# Fitting a nanobody to a transcobalamin-like domain

A methionine sits on a loop of this target, its flexible, oily side chain lying beside a stretch of strands that carry both hydrophobic and acidic residues. The target is a transcobalamin-like C-terminal domain-containing protein from Bacilli, and the binder is a 122-residue nanobody. Every structure here is computed, and every change in binding is a prediction rather than a measurement.

Target sequence: MKKWLFLMSASATLVACGTEATETAESINQANDLIEVTINVAVDGETIEDGSITSNVEEDAVLFDVMEASFDVEDEDGFITAINGYEQDEDANKYWLFDLNGEMAPVGAQDLELSDGDVVDFNLEELE

Starting nanobody: QVQLQESGGGLVQAGGSLRLSCAASGTISLLLLSGWYRQAPGKERELVASIDVRGGTDYADSVKGRFTISRDNAKNTVYLQMNSLKPEDTAVYYCAVDDYRSKRYTGDFDYWGQGTQVTVSS

Numbering runs sequentially along each chain and follows no antibody scheme. Each variant is made from, and compared with, the best design so far, called the parent.

The starting model uses all three of the nanobody's binding loops. In CDR1, Leu30 rests on the target's Tyr95 and Leu127. In CDR2, Asp52 and Val53 meet the target's methionine, Met104, while Arg54 pairs with its Asp99 and Glu125. CDR3 contributes Tyr100, Arg101 and Tyr105.

## 1. Tyrosine in place of Thr106

At first look, tyrosine in place of the binder's Thr106 seems neutral for predicted binding. This CDR3 threonine has no steady contact with the target, and the tyrosine only grazes the target's Val107. A large ring probably offers little when it has so little surface to lie against. The starting design remains the parent.

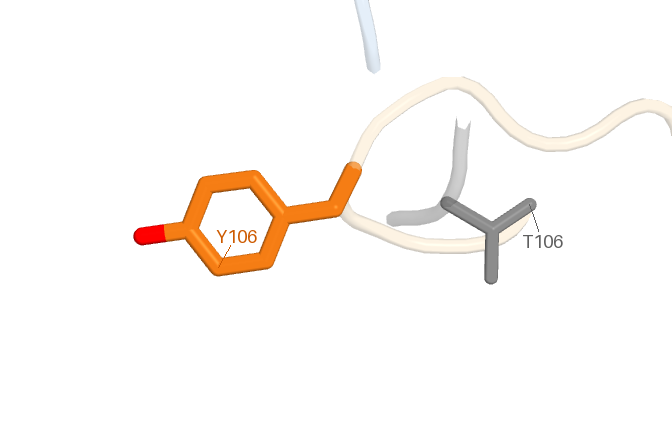
Tyrosine in place of Thr106, with the old side chain gray and the new one orange; target residues are blue in these close-ups, though none is near enough to be drawn here. Only one of the repeated predictions is pictured each time, with dashes for its possible hydrogen bonds; the text goes by what most predictions agree on, which may be fewer bonds.

## 2. Phenylalanine in place of Arg101

Relative to the parent, phenylalanine in place of Arg101 makes the nanobody a poorer predicted binder. The CDR3 arginine forms salt bridges with the target's Glu76 and Glu90. Phenylalanine gives these up and lies against the target's Phe79 instead. The aromatic contact apparently fails to repay the loss of a positive charge among acidic neighbors, and Arg101 stays.

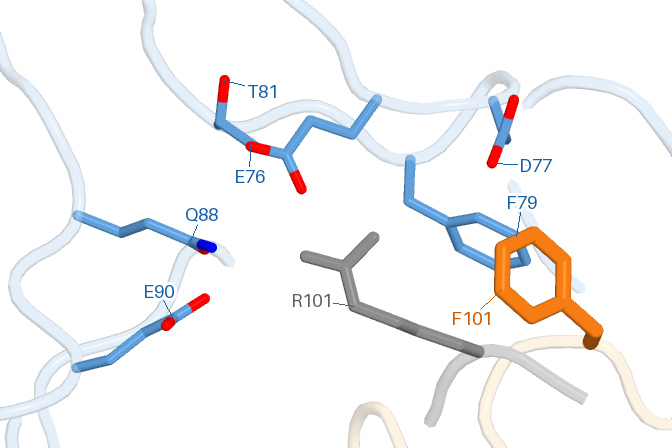
Phenylalanine in place of Arg101, with the target's Glu76, Asp77, Phe79 and Glu90 among the residues drawn.

## 3. Valine in place of Ile28, serine in place of Gly56 and alanine in place of Tyr100

With valine at 28, serine at 56 and alanine at 100, the variant's modelled binding outperforms the parent's. Positions 28, in CDR1, and 56, in CDR2, have no steady target contact before or after. In CDR3, Tyr100 hydrogen-bonds to the backbone of the target's Trp96 and leans on Leu97, whereas the alanine sits against Phe79.

Elsewhere, the binder's Leu30 gains contact with the target's Phe79, and its Val53 and Arg54 both reach Leu97. Removing the bulky ring may let these neighbors settle onto the hydrophobic surface, but the mutations arrive together, so none can take the credit alone. All three are carried into the new parent.

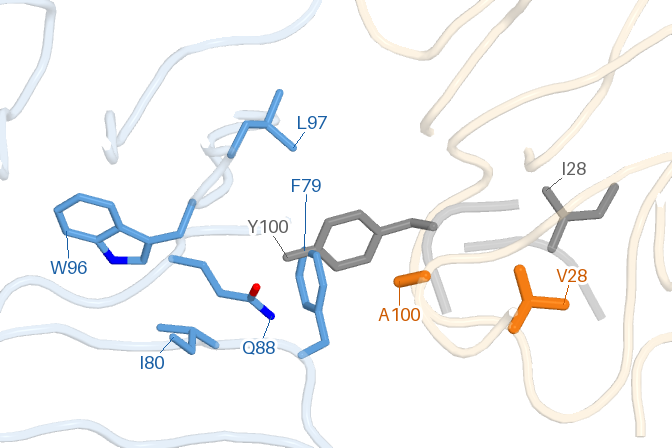
Alanine in place of Tyr100 and valine in place of Ile28, with the target's Phe79, Trp96 and Leu97 among the residues drawn.

## 4. Methionine in place of Leu30

Methionine in place of Leu30 makes predicted binding weaker. This CDR1 leucine nestles against the target's Phe79, Tyr95 and Leu127, and methionine keeps those partners while adding Leu97. The contacts alone therefore do not explain the decline. One possibility is that the more flexible chain costs more to hold still. The parent keeps its leucine.

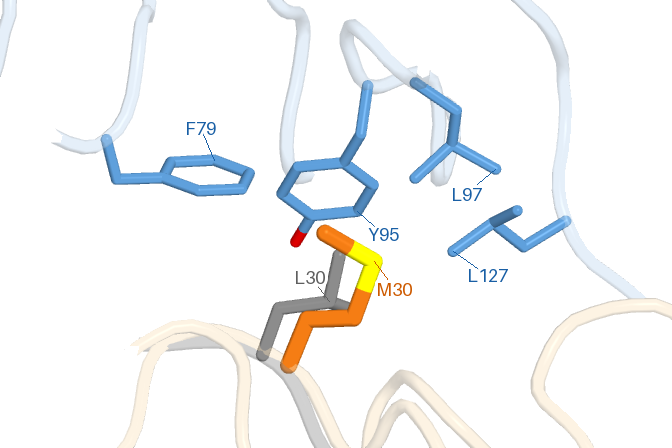
Methionine in place of Leu30, beside the target's Phe79, Tyr95, Leu97 and Leu127.

## 5. Leucine in place of Arg54

With leucine in place of Arg54, computed binding deteriorates sharply. The CDR2 arginine does two jobs, lying along the target's Leu97 and forming salt bridges with Asp99 and Glu125. The variant cannot be placed on the target with confidence, so its contacts are unknown. Leucine could supply a hydrophobic surface but has nothing to offer the carboxylates, which may account for the drop. The mutation is set aside.

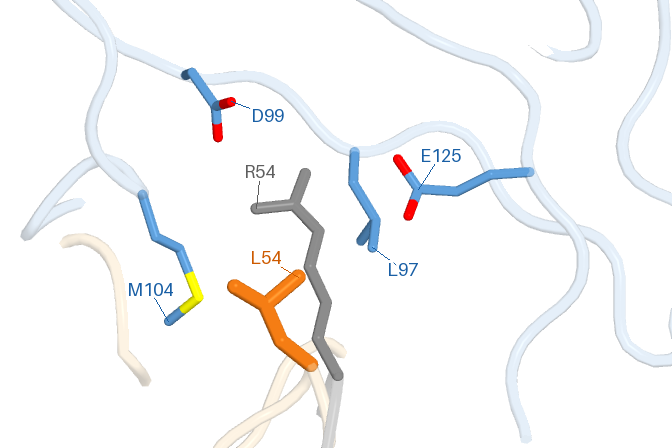
Leucine in place of Arg54, overlaid on the parent's pose, with the target's Leu97, Asp99, Met104 and Glu125.

## 6. Glycine in place of Leu30, aspartate in place of Arg101 and alanine in place of Tyr105

The expected affinity of the variant with glycine at 30, aspartate at 101 and alanine at 105 comes out far behind the parent's. No reliable pose emerges.

In the parent, Leu30 covers the target's Phe79, Tyr95 and Leu127, and Arg101 now forms its salt bridge with the target's Asp77. The binder's Tyr105 lies along the target's Pro106, Val107 and Gly108, with a backbone-to-backbone hydrogen bond to Pro106. The mutations strip away hydrophobic side chains and put a negative charge near an acid. Any of these could hurt, and their shares cannot be separated. None is kept.

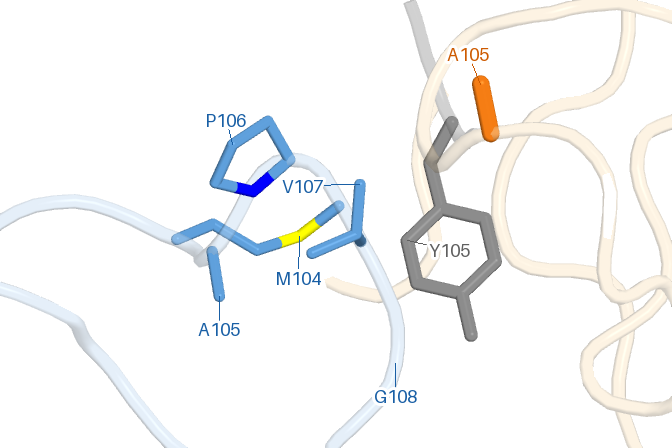
Alanine in place of Tyr105, overlaid on the parent's pose, with the target's loop from Met104 to Gly108.

## 7. Serine in place of Leu32

Serine in place of Leu32 appears to hurt predicted binding badly, and leaves the model without a dependable pose. This CDR1 leucine only brushes the target's Leu97 and Met104, so direct contact hardly explains so large an effect. Its hydrophobic bulk may support the nanobody's own loops in a way that a small polar residue cannot. The parent is unchanged.

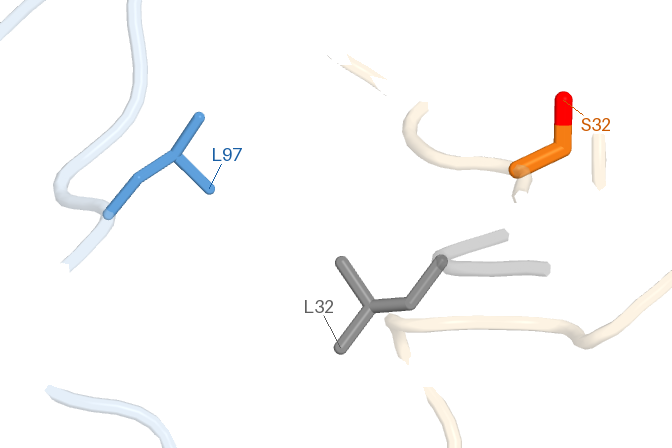
Serine in place of Leu32, near the target's Leu97.

## 8. Proline in place of Tyr105

Compared with the parent, proline in place of Tyr105 gives a poorer binder in the prediction. The CDR3 tyrosine spans the target's Pro106 to Gly108, but proline touches only Val107. The backbone hydrogen bond to the target's Pro106 disappears, and the binder's Thr106 also loses contact with that residue. Proline has no backbone NH and restricts the shape of a loop, so it plausibly spoils this close pairing of chains. Tyr105 stays.

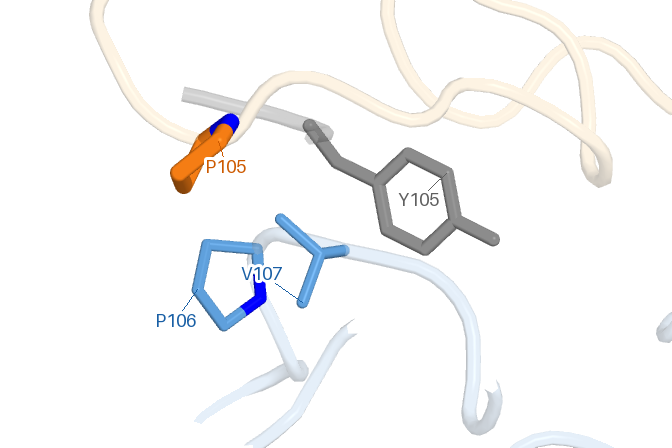
Proline in place of Tyr105, with the parent overlaid on the variant's pose, beside the target's Pro106 and Val107.

## 9. Lysine in place of Arg54

The variant with lysine in place of Arg54 falls far short of the parent in modelled binding. Its placement is too uncertain to show whether lysine inherits the arginine's contacts with the target's Leu97, Asp99 and Glu125. Since the charge is preserved, charge alone seems insufficient here. Arginine's broad, flat guanidinium group may span the acids better than lysine's compact amine. The arginine is retained.

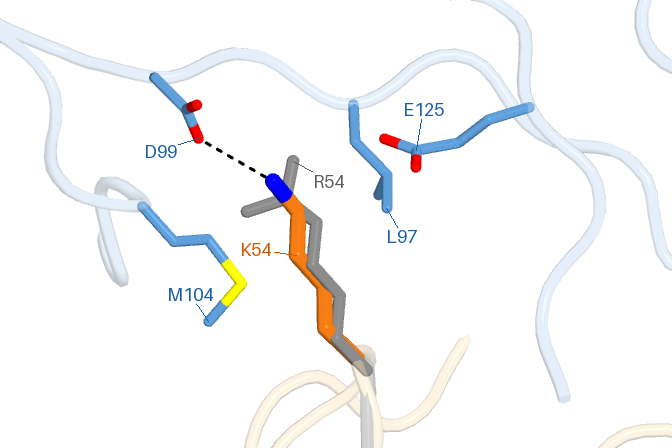
Lysine in place of Arg54, with the target's Leu97, Asp99, Met104 and Glu125.

## 10. Isoleucine in place of Leu30

Isoleucine in place of Leu30 makes computed binding much weaker. It still meets the target's Tyr95 and Leu127 but no longer Phe79, and the whole nanobody shifts. Hydrogen bonds are lost between the binder's framework residue Asn73 and the target's Asn93, and between the backbones of the binder's Tyr105 and the target's Pro106.

Isoleucine branches closer to the backbone than leucine does. Taken with the methionine result, this suggests that position 30 needs a particular shape as well as hydrophobicity. Leu30 stays.

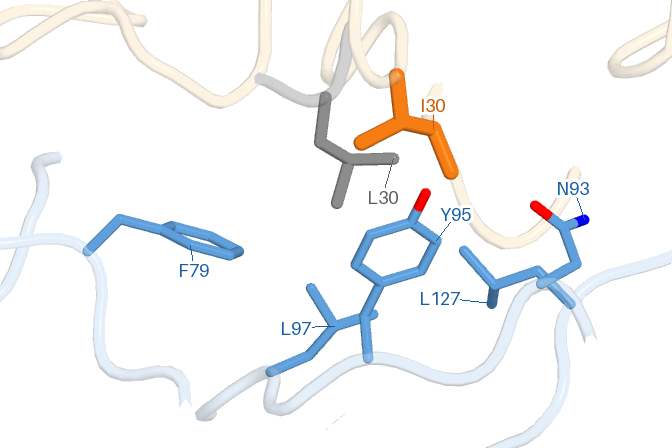
Isoleucine in place of Leu30, with the target's Phe79, Asn93, Tyr95, Leu97 and Leu127.

## 11. Glutamate in place of Arg104

With glutamate in place of the binder's Arg104, predicted binding remains comparable. The CDR3 arginine rests on the target's Val107, and the glutamate just skims Pro106 and Val107. Neither forms a salt bridge with the target, which may be why reversing the charge matters so little. The parent stands.

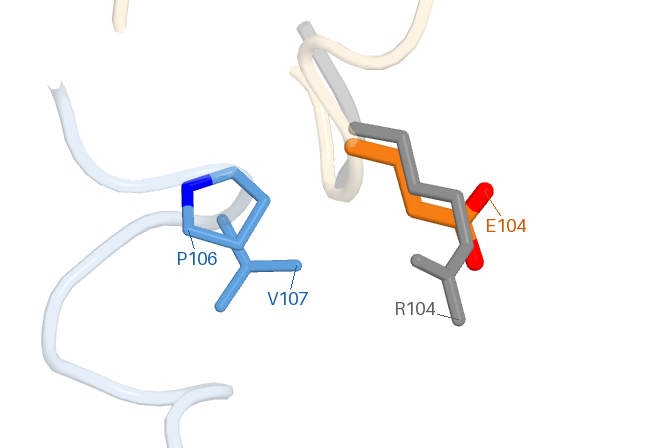
Glutamate in place of the binder's Arg104, beside the target's Pro106 and Val107.

## 12. Isoleucine in place of Leu32

Set against the parent, the variant with isoleucine in place of Leu32 comes out ahead in expected affinity. Leucine lightly touches the target's Leu97 and Met104, and isoleucine only Met104, so the contacts do not account for the gain. Unlike serine, isoleucine preserves hydrophobic bulk, and its branching may brace CDR1 better. This variant becomes the parent.

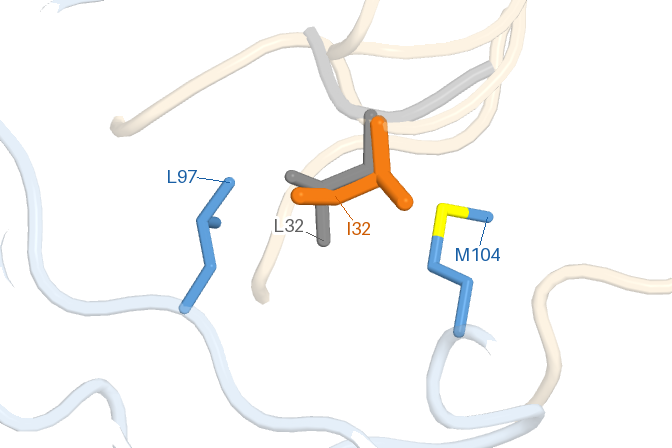
Isoleucine in place of Leu32, near the target's Leu97 and Met104.

## 13. Lysine in place of Arg54, alongside Ile32

On the new parent, lysine in place of Arg54 seems to hurt predicted binding severely. This time the model shows lysine lying on the target's Leu97 and pairing with Asp99 and Glu125, as arginine does, although the binder's Asn73 loses its hydrogen bond to the target's Asn93.

The local contacts do not explain the size of the drop. With the earlier lysine and leucine variants, the result suggests that arginine's geometry helps seat the whole nanobody. Arg54 stays.

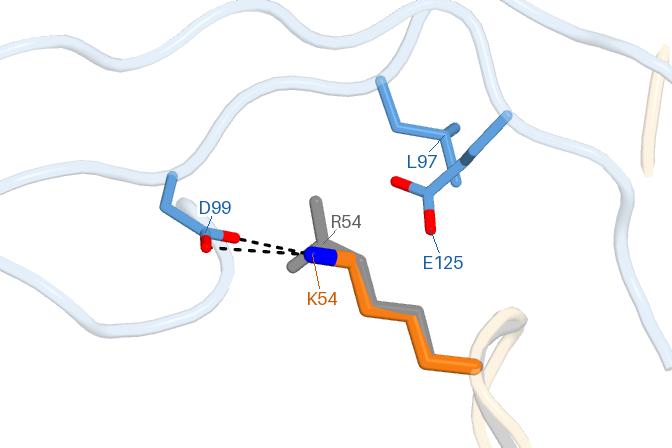
Lysine in place of Arg54, with the parent overlaid on the variant's pose, beside the target's Leu97, Asp99 and Glu125.

## 14. Asparagine in place of Asp98

Relative to the parent, asparagine in place of Asp98 makes the nanobody a better predicted binder. Neither residue makes steady contact with the target from this CDR3 position. Further along the loop, however, the binder's Tyr105 gains contact with the target's Ala105, and its Thr106 forms a backbone-to-backbone hydrogen bond with the target's Pro106. The binder's Leu30 lets go of Phe79, so that contact is apparently dispensable.

Removing a negative charge may let CDR3 settle differently, or may ease repulsion from this acidic target. Asn98 is carried forward.

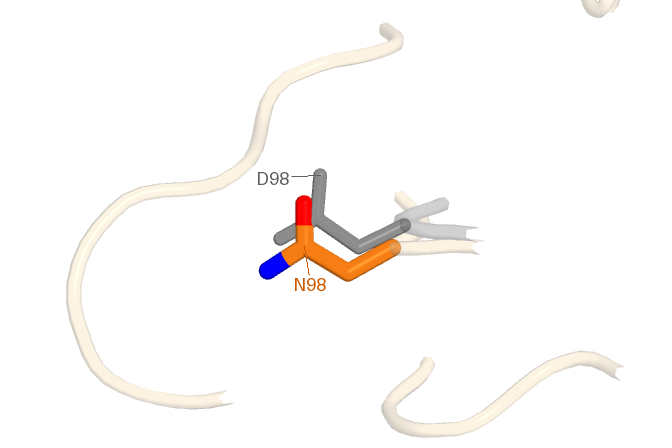
Asparagine in place of Asp98, with no target residue near enough to be drawn.

## 15. Asparagine in place of Val53

The variant with asparagine in place of Val53 underperforms the parent in computed binding. The CDR2 valine touches the target's Leu97 and Leu127, while asparagine keeps only Leu97. The binder's Thr106 gains contact with the target's Met104, evidently without making up the difference. A polar amide probably suits a spot between leucines less well than valine does, and the mutation is dropped.

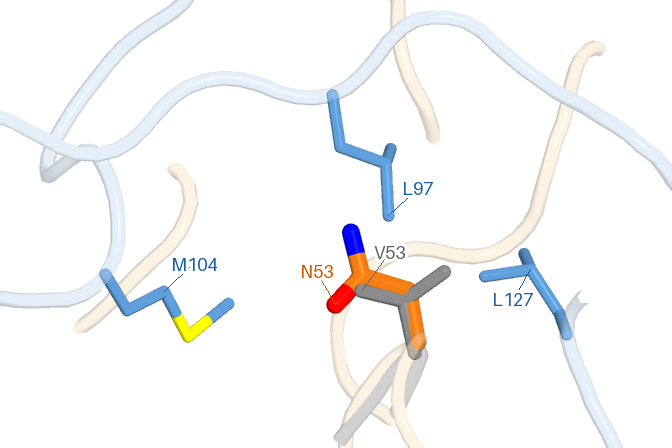
Asparagine in place of Val53, with the target's Leu97, Met104 and Leu127.

## The best design

The best design is variant 14, which carries Val28, Ile32, Ser56, Asn98 and Ala100. It is predicted to bind far better than the starting nanobody, and its interface is modelled with confidence.

Final nanobody: QVQLQESGGGLVQAGGSLRLSCAASGTVSLLILSGWYRQAPGKERELVASIDVRGSTDYADSVKGRFTISRDNAKNTVYLQMNSLKPEDTAVYYCAVNDARSKRYTGDFDYWGQGTQVTVSS

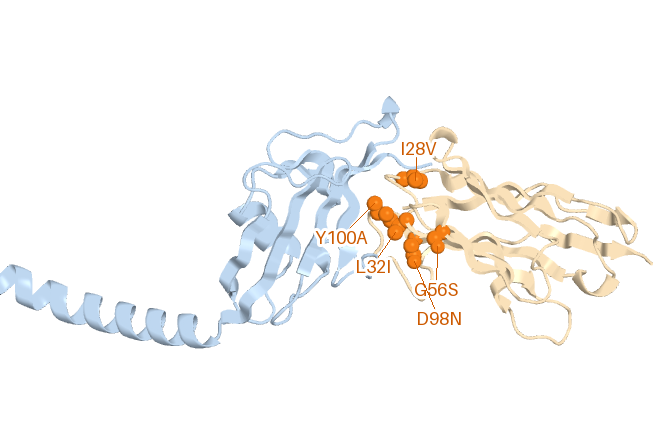
The whole final complex, with the target pale blue, the binder pale orange and the side chains that differ from the start shown as orange spheres.

## What this target wants from a binder

The predictions favor well-fitted hydrophobic side chains over the target's Tyr95, Leu97 and Leu127, supplied by leucine at binder position 30 and valine at 53. Beside them, they strongly favor arginine at 54, facing the target's Asp99 and Glu125. In the final model the binder's Asp52 also rests on Met104, and its Asn73 hydrogen-bonds to Asn93, though neither is tested by mutation.

In CDR3, the predictions favor arginine at 101 near the target's acids, and tyrosine at 105 along its Ala105 to Gly108 loop, with binder positions 105 and 106 both bonding to the backbone of Pro106. Alanine at 100 fits against the target's Phe79, but its benefit is seen only together with Val28 and Ser56. Residues with little or no target contact matter too, with isoleucine preferred at 32 and neutral asparagine at 98. Binder positions 104 and 106 tolerate the side chains tried.

The models argue against polar replacements at 32 or 53, proline at 105 and trading the charge at 101 for an aromatic ring. They also warn against swaps that merely look conservative: lysine at 54, and isoleucine or methionine at 30, all weaken predicted binding.